# Shaping a minibinder against peptidase C13

The target is peptidase C13 from Rhodanobacteraceae.

Target sequence: MPNLLALALLMAPGAAAAPAEDFHDRIVQGRLAEAAATGAPYQKALWAKIGDPMTDALKGCIAHHRNVDKSPFTLVADVQADGHPVRVDVQPATVLATCLAGQFAGWTLPAPPKDPKPYPIEIDVSITH

Starting binder sequence: MSLEEFVKELESIAERLEEKNLDRLRVETDFGEVDVYPNASGKTYVFIVRFKNGKTIFINLFEFEGEPILMQSTGDLEEVLEEIEEQ

All structures and binding effects here are computed, and only experiments could confirm them.

## The target helix around Asp52 and Lys59

The first trial puts valine in place of Leu3, tryptophan in place of Phe62 and phenylalanine in place of Asp76 in the starting binder. Predicted binding is about the same, so the template, meaning the best design so far, stays as it is. On the binder's fourth strand, Trp62 covers the target's Thr55, Leu58 and Lys59 as phenylalanine does. Val3, in the first helix, nearly loses touch with target Thr128, and loop position 76 trades a salt bridge with target Arg31 for contact with the target's Pro72, Phe73 and Asp124.

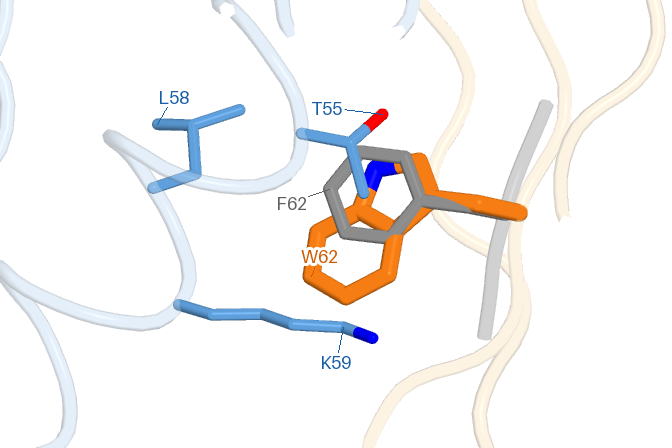
Tryptophan (orange) in place of the binder's Phe62 (gray), with target Thr55, Leu58 and Lys59 in blue. Only one of the repeated predictions is pictured each time, with dashes for its possible hydrogen bonds; the discussion ignores those that don't recur across predictions.

With glutamate in place of Lys43, in a binder loop, the design is predicted to bind better and becomes the template. The lysine only grazes target Asp56, whereas the glutamate forms a salt bridge with target Lys59. It also lies near the negative charge of Asp56, but the attraction apparently outweighs that repulsion. Next door, binder Thr44 gains a hydrogen bond to target Thr55.

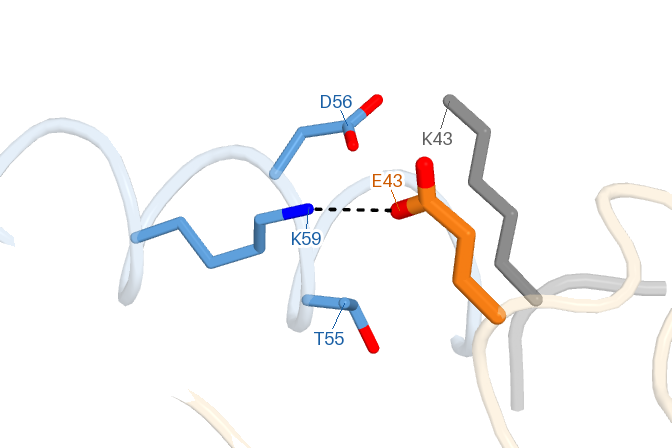
Glutamate in place of the binder's Lys43, with target Thr55, Asp56 and Lys59.

Histidine in place of Ser41, in the same binder loop, is predicted to be very harmful, and serine stays. Serine hydrogen-bonds to target Asp52 through both backbone and side chain, while histidine merely rests against it. A small hydroxyl side chain can cradle a carboxylate together with the backbone, an arrangement that the bulky ring probably disrupts.

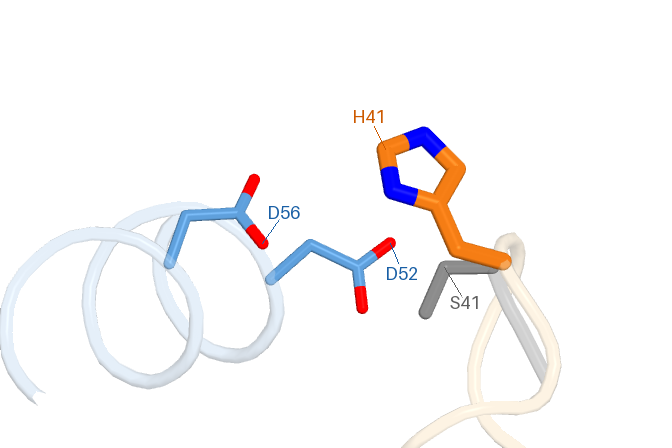
Histidine in place of the binder's Ser41, with target Asp52 and Asp56.

## The paired strands and the neighboring helices

The next trial gives the binder lysine in place of Leu3, aspartate in place of Phe62 and methionine in place of Gln72. The predicted effect is negative, and none is kept. Lys3 adds a hydrogen bond to target Ser126. Asp62 bonds to the target's Thr55 and Lys59 but leaves its Leu58, and binder Glu43 loses its own salt bridge to Lys59. Met72, on the fifth strand, keeps the backbone hydrogen bond to target Asp124 but not the side-chain one. No single change can be blamed.

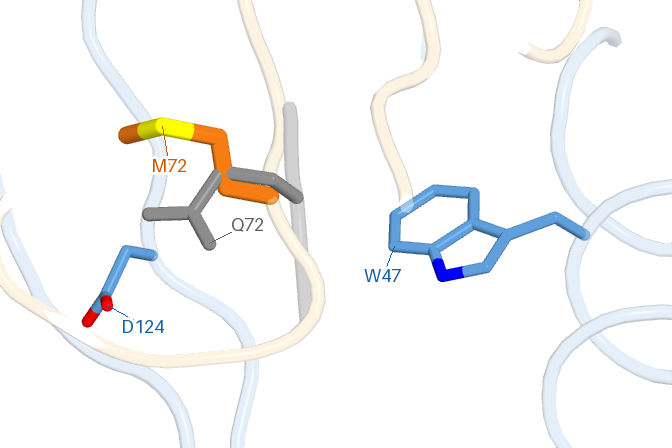
Methionine in place of the binder's Gln72, with target Trp47 and Asp124.

Asparagine in place of the binder's Gln72 is expected to enhance affinity and enters the template. The shorter amide gives up glutamine's side-chain contacts with target Asp124, while the backbone hydrogen bond that pairs the strands persists. Binder Met71 regains contact with target Val125, so the strands may settle together more comfortably.

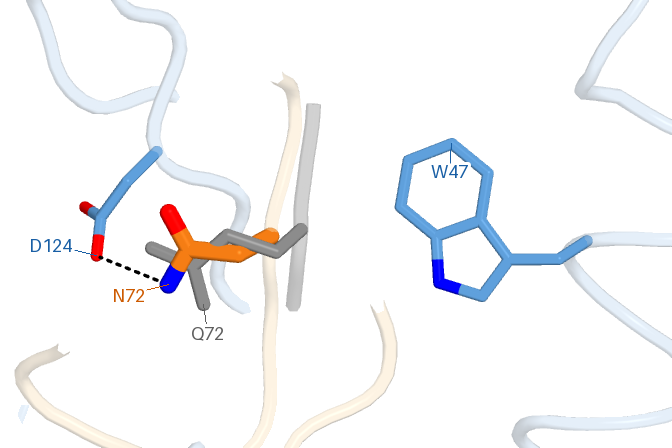
Asparagine in place of the binder's Gln72, with target Trp47 and Asp124.

With leucine in place of Phe62, the binder is predicted to bind far worse, so phenylalanine remains. The ring spans target Thr55, Leu58 and Lys59, while leucine reaches only Thr55. Binder Thr44 also shifts its hydrogen bond from target Thr55 to Asp52, and binder Thr74 loses contacts with target Glu34 and Gln43. The penalty may reflect these wider shifts as well as the reduced coverage.

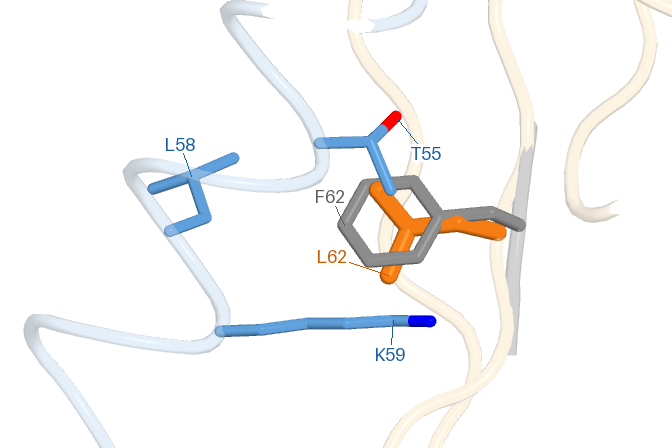
Leucine in place of the binder's Phe62, with target Thr55, Leu58 and Lys59.

Serine in place of Pro68, on the binder's fifth strand, has a positive predicted effect and is carried forward. Both residues make a backbone hydrogen bond with target Thr128, and serine actually loses proline's close fit against that residue. Binder Glu67, however, now lies against target Lys70. Proline restricts the backbone, so replacing it plausibly lets the strand take a more natural shape.

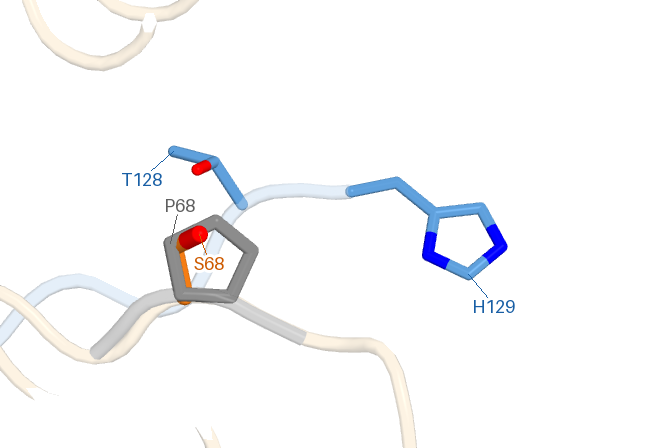
Serine in place of the binder's Pro68, with target Thr128 and His129.

Asparagine in place of Thr74, in the binder loop after that strand, is predicted to be harmless but brings no gain, and the template stands. Threonine only brushes target Glu34 and Gln43, and asparagine is similarly loose against target Glu34, Ala35 and Glu122. Neither engages the surface firmly in this design.

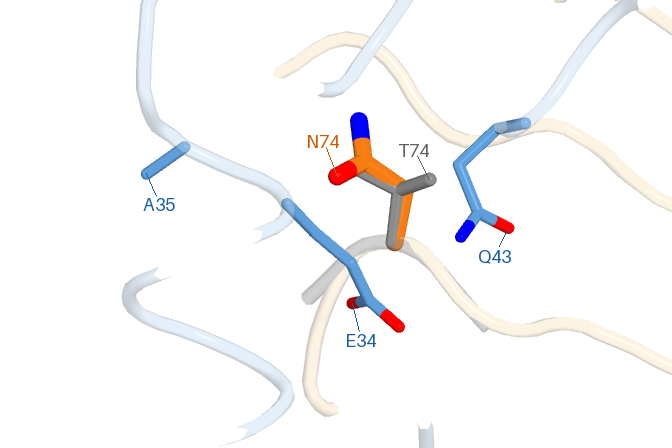
Asparagine in place of the binder's Thr74, with target Glu34, Ala35 and Gln43.

Putting asparagine in place of Glu67, on the binder's fifth strand, leaves expected affinity about level, and glutamate is retained. The salt bridge to target Lys70 and the contact with target His129 disappear, but asparagine still lies against the target's Lys70 and Ile127. Either the charge pair is worth little or new contacts elsewhere, such as binder Ile69 with target Ile62, compensate.

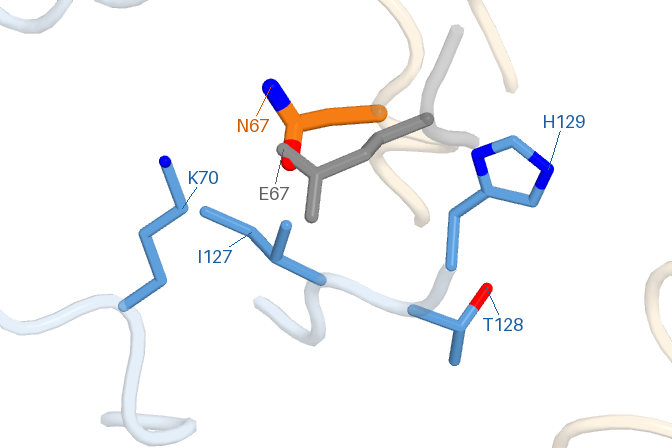
Asparagine in place of the binder's Glu67, with target Lys70, Ile127, Thr128 and His129.

Serine in place of the binder's loop residue Thr44 is predicted to be helpful and joins the template. It preserves the hydrogen bond to target Thr55 and nestles against that residue, while binder Asn60 gains its own hydrogen bond to Thr55. Dropping the methyl group while keeping the hydroxyl may let the loop fit the helix more closely.

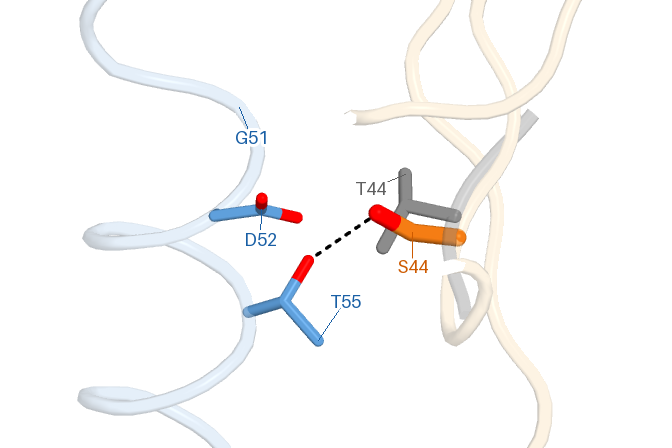
Serine in place of the binder's Thr44, with target Gly51, Asp52 and Thr55.

Asparagine in place of Leu70, midway along the binder's fifth strand, is expected to reduce affinity and is set aside. The backbone pairing with target Ser126 survives, and the amide even adds a hydrogen bond to that residue's backbone, though binder Ser73 no longer rests against target Trp47. A polar group must shed water to bond at an interface, and the new bond may not repay that cost. Asparagine also favors strands less than leucine does.

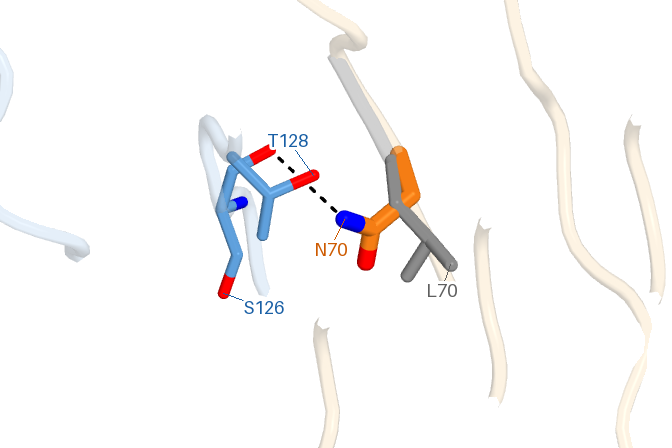
Asparagine in place of the binder's Leu70, with target Ser126 and Thr128.

## The loop at Asp52 and the binder's first strand

With proline in place of the binder's Ala40, the predicted effect is neutral, and alanine stays. Proline has no backbone amide hydrogen, so alanine's hydrogen bond to target Asp52 gives way to a faint contact. The salt bridge from binder Asp76 to target Arg31 also goes. Both seem dispensable here, the former perhaps because binder Ser41 still holds Asp52.

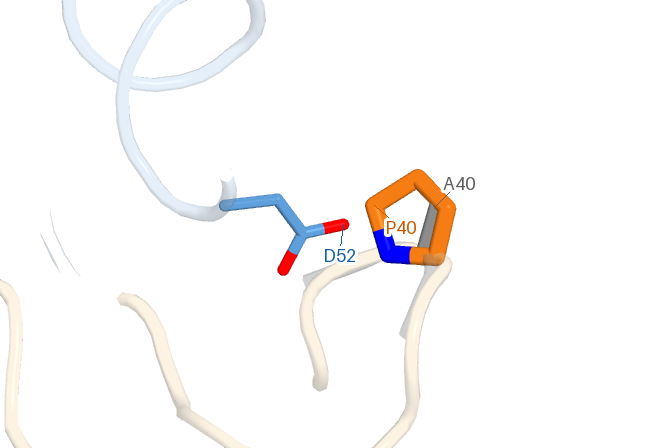
Proline in place of the binder's Ala40, with target Asp52.

Glutamate in place of Arg26, on the binder's first strand, makes little difference to predicted binding and is not adopted. Neither side chain has a lasting contact with the target, which probably explains why even a charge reversal is tolerated.

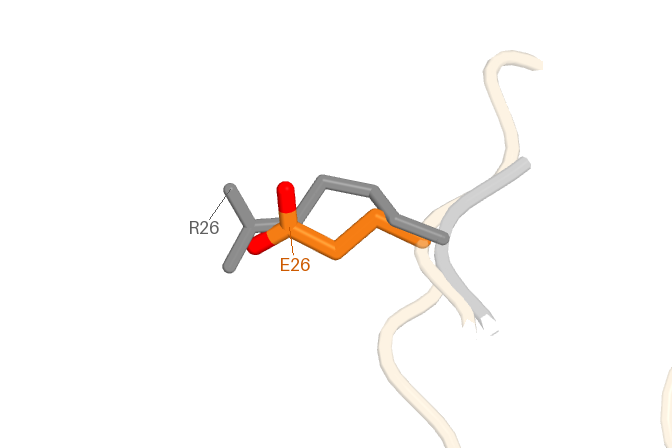
Glutamate in place of the binder's Arg26, with no target residue near enough to be drawn.

## The helical surface from Glu34 to Ile62

This trial combines glutamate in place of Tyr37, threonine in place of Ser73 and methionine in place of Thr74. The binder is predicted to bind better, and all three changes pass into the template. Thr73, on the fifth strand, keeps serine's hydrogen bonds to target Gln43 and Trp47 and its contact with target Ile123, and fits more snugly against Gln43. Where threonine only skims the surface, Met74 lies across the target's Glu34, Ala40 and Gln43 and makes a backbone hydrogen bond to Glu34.

On the binder's second strand, Glu37 loses tyrosine's slight contact with target Lys44. Binder Arg24 is no longer near the like charge of that lysine, and binder Asp76 loses its salt bridge to target Arg31. Closer packing and less repulsion could both contribute, but the trial cannot apportion the credit.

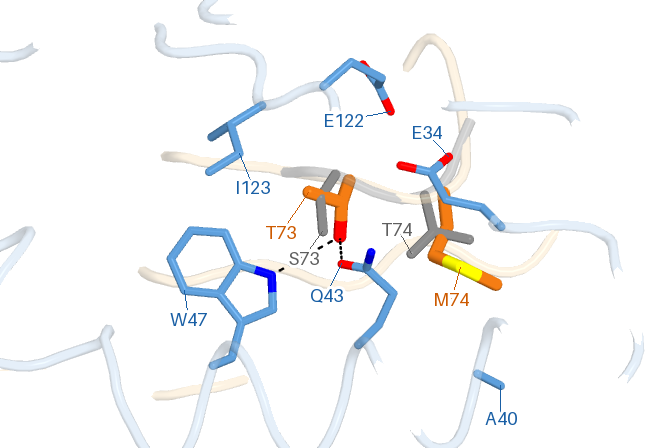
Threonine in place of the binder's Ser73 and methionine in place of its Thr74, with target Glu34, Ala40, Gln43, Trp47, Glu122 and Ile123.

Valine in place of the binder's Phe62 is predicted to bind about equally well, and the template is unchanged. Like leucine, valine touches target Thr55 and loses Leu58 and Lys59, so losing those contacts cannot alone explain leucine's large penalty. This time binder Ile69 reaches target Leu58 and may compensate, although binder Ser44 lets go of Thr55. Valine's preference for strands, or the changes adopted since that trial, may also matter.

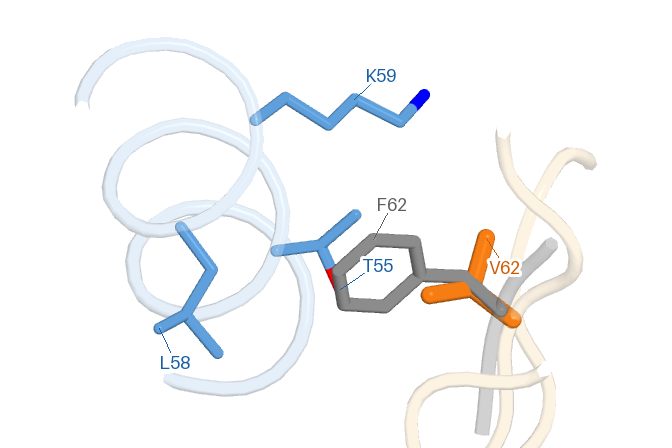
Valine in place of the binder's Phe62, with target Thr55, Leu58 and Lys59.

For threonine in place of the binder's Ser41, the predicted effect is negligible, and serine is kept. Threonine preserves the backbone and side-chain hydrogen bonds to target Asp52 and adds some packing. Set beside histidine, this suggests that a small hydroxyl side chain is what suits the position.

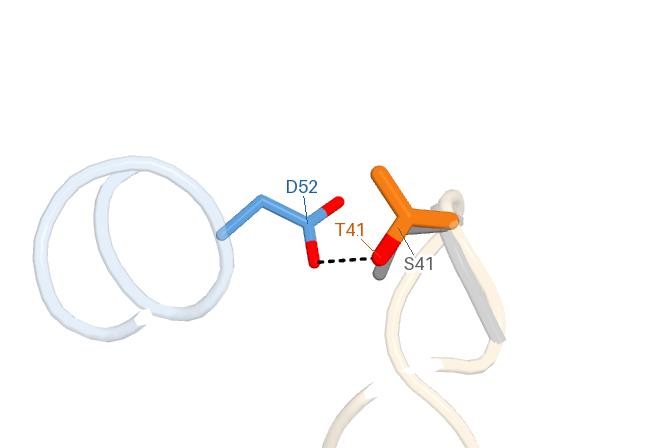
Threonine in place of the binder's Ser41, with target Asp52.

Aspartate in place of Phe64, on the binder's fourth strand, is expected to leave affinity much as it is and is not carried forward. The ring touches target Lys59 and Ile62, while aspartate touches only Lys59. A negative charge near that lysine might offset the lost hydrophobic contact, though no salt bridge appears.

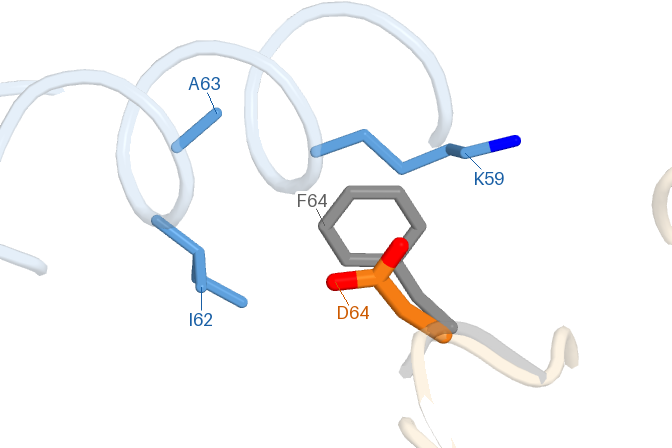
Aspartate in place of the binder's Phe64, with target Lys59, Ile62 and Ala63.

Asparagine in place of the binder's Met74 is predicted to be neither helpful nor harmful, so methionine stays. Asparagine keeps the backbone hydrogen bond to target Glu34 and exchanges packing against the target's Glu34 and Ala40 for hydrogen bonds to its Gln43. Polar contacts can apparently stand in for nonpolar ones here, so the earlier combined gain need not depend on methionine itself.

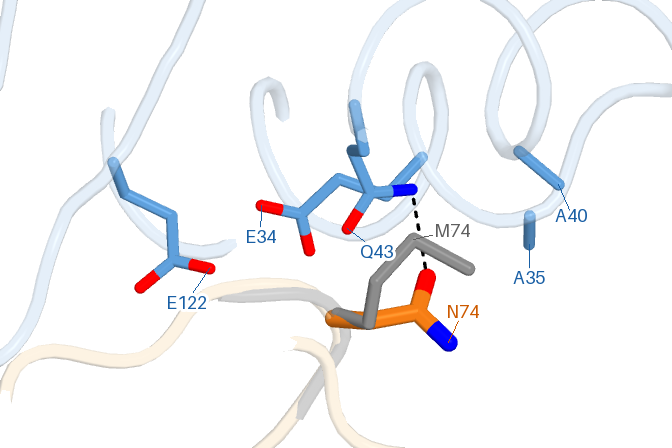
Asparagine in place of the binder's Met74, with target Glu34, Ala35, Ala40, Gln43 and Glu122.

Another trial combines asparagine in place of Leu3, glutamine in place of Phe64 and histidine in place of Met74. This binder is predicted to bind worse, and the template stands. Asn3 loses target Thr128, and Gln64 keeps target Lys59 but loses Ile62. His74 hydrogen-bonds to target Glu34 but no longer covers the target's Ala40 and Gln43. Losses of packing at separate sites may add up, though no change is tested alone.

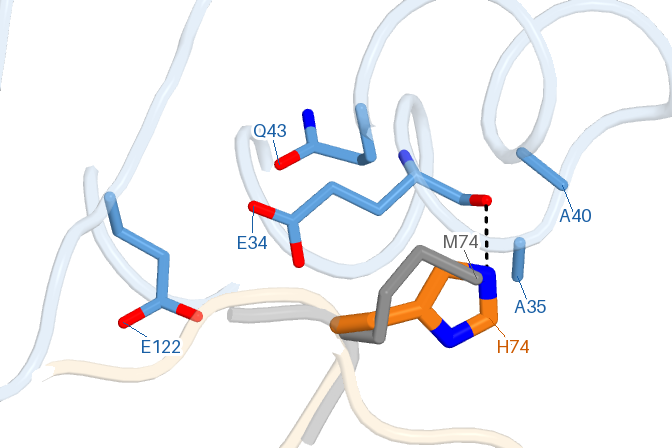
Histidine in place of the binder's Met74, with target Glu34, Ala35, Ala40, Gln43 and Glu122.

## The whole interface

The best design overall carries Glu37, Glu43, Ser44, Ser68, Asn72, Thr73 and Met74, and is predicted to bind far better than the starting binder, with a confidently modelled interface.

Final binder sequence: MSLEEFVKELESIAERLEEKNLDRLRVETDFGEVDVEPNASGESYVFIVRFKNGKTIFINLFEFEGESILMNTMGDLEEVLEEIEEQ

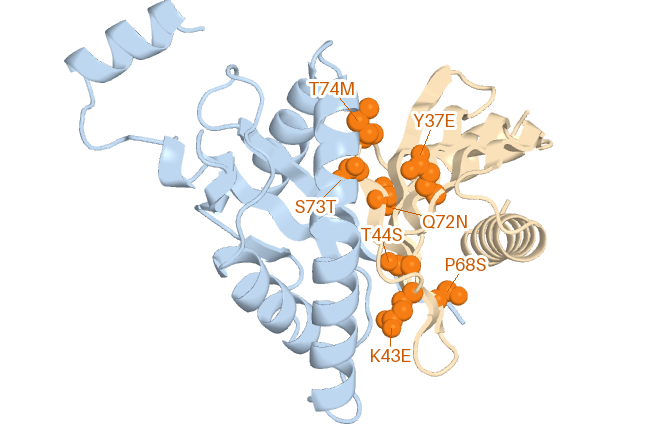
The final complex, with the target pale blue, the binder pale orange and the side chains that differ from the start as orange spheres.

The predictions favor a binder strand whose positions 68, 70 and 72 pair through the backbone with the target's Thr128, Ser126 and Asp124. Along it they prefer serine to proline at 68, leucine to asparagine at 70 and asparagine to glutamine at 72. Beside this pairing, the binder's hydrophobic Val46, Phe58 and Met71 surround target Trp47, although no trial varies them. Binder position 62 is well served by phenylalanine and tolerates valine. Threonine at 73, favored as part of a combined change, works with either methionine or asparagine at 74 against target Gln43.

In the binder loop facing the target's Asp52, Thr55 and Lys59, the predictions favor serine or threonine at 41, glutamate at 43 and serine at 44. They argue most strongly against histidine at binder position 41 and leucine at 62, and also against making positions 3, 64 and 74 polar all at once. Extra side-chain hydrogen bonds along the paired strand are not in themselves a route to better predicted binding.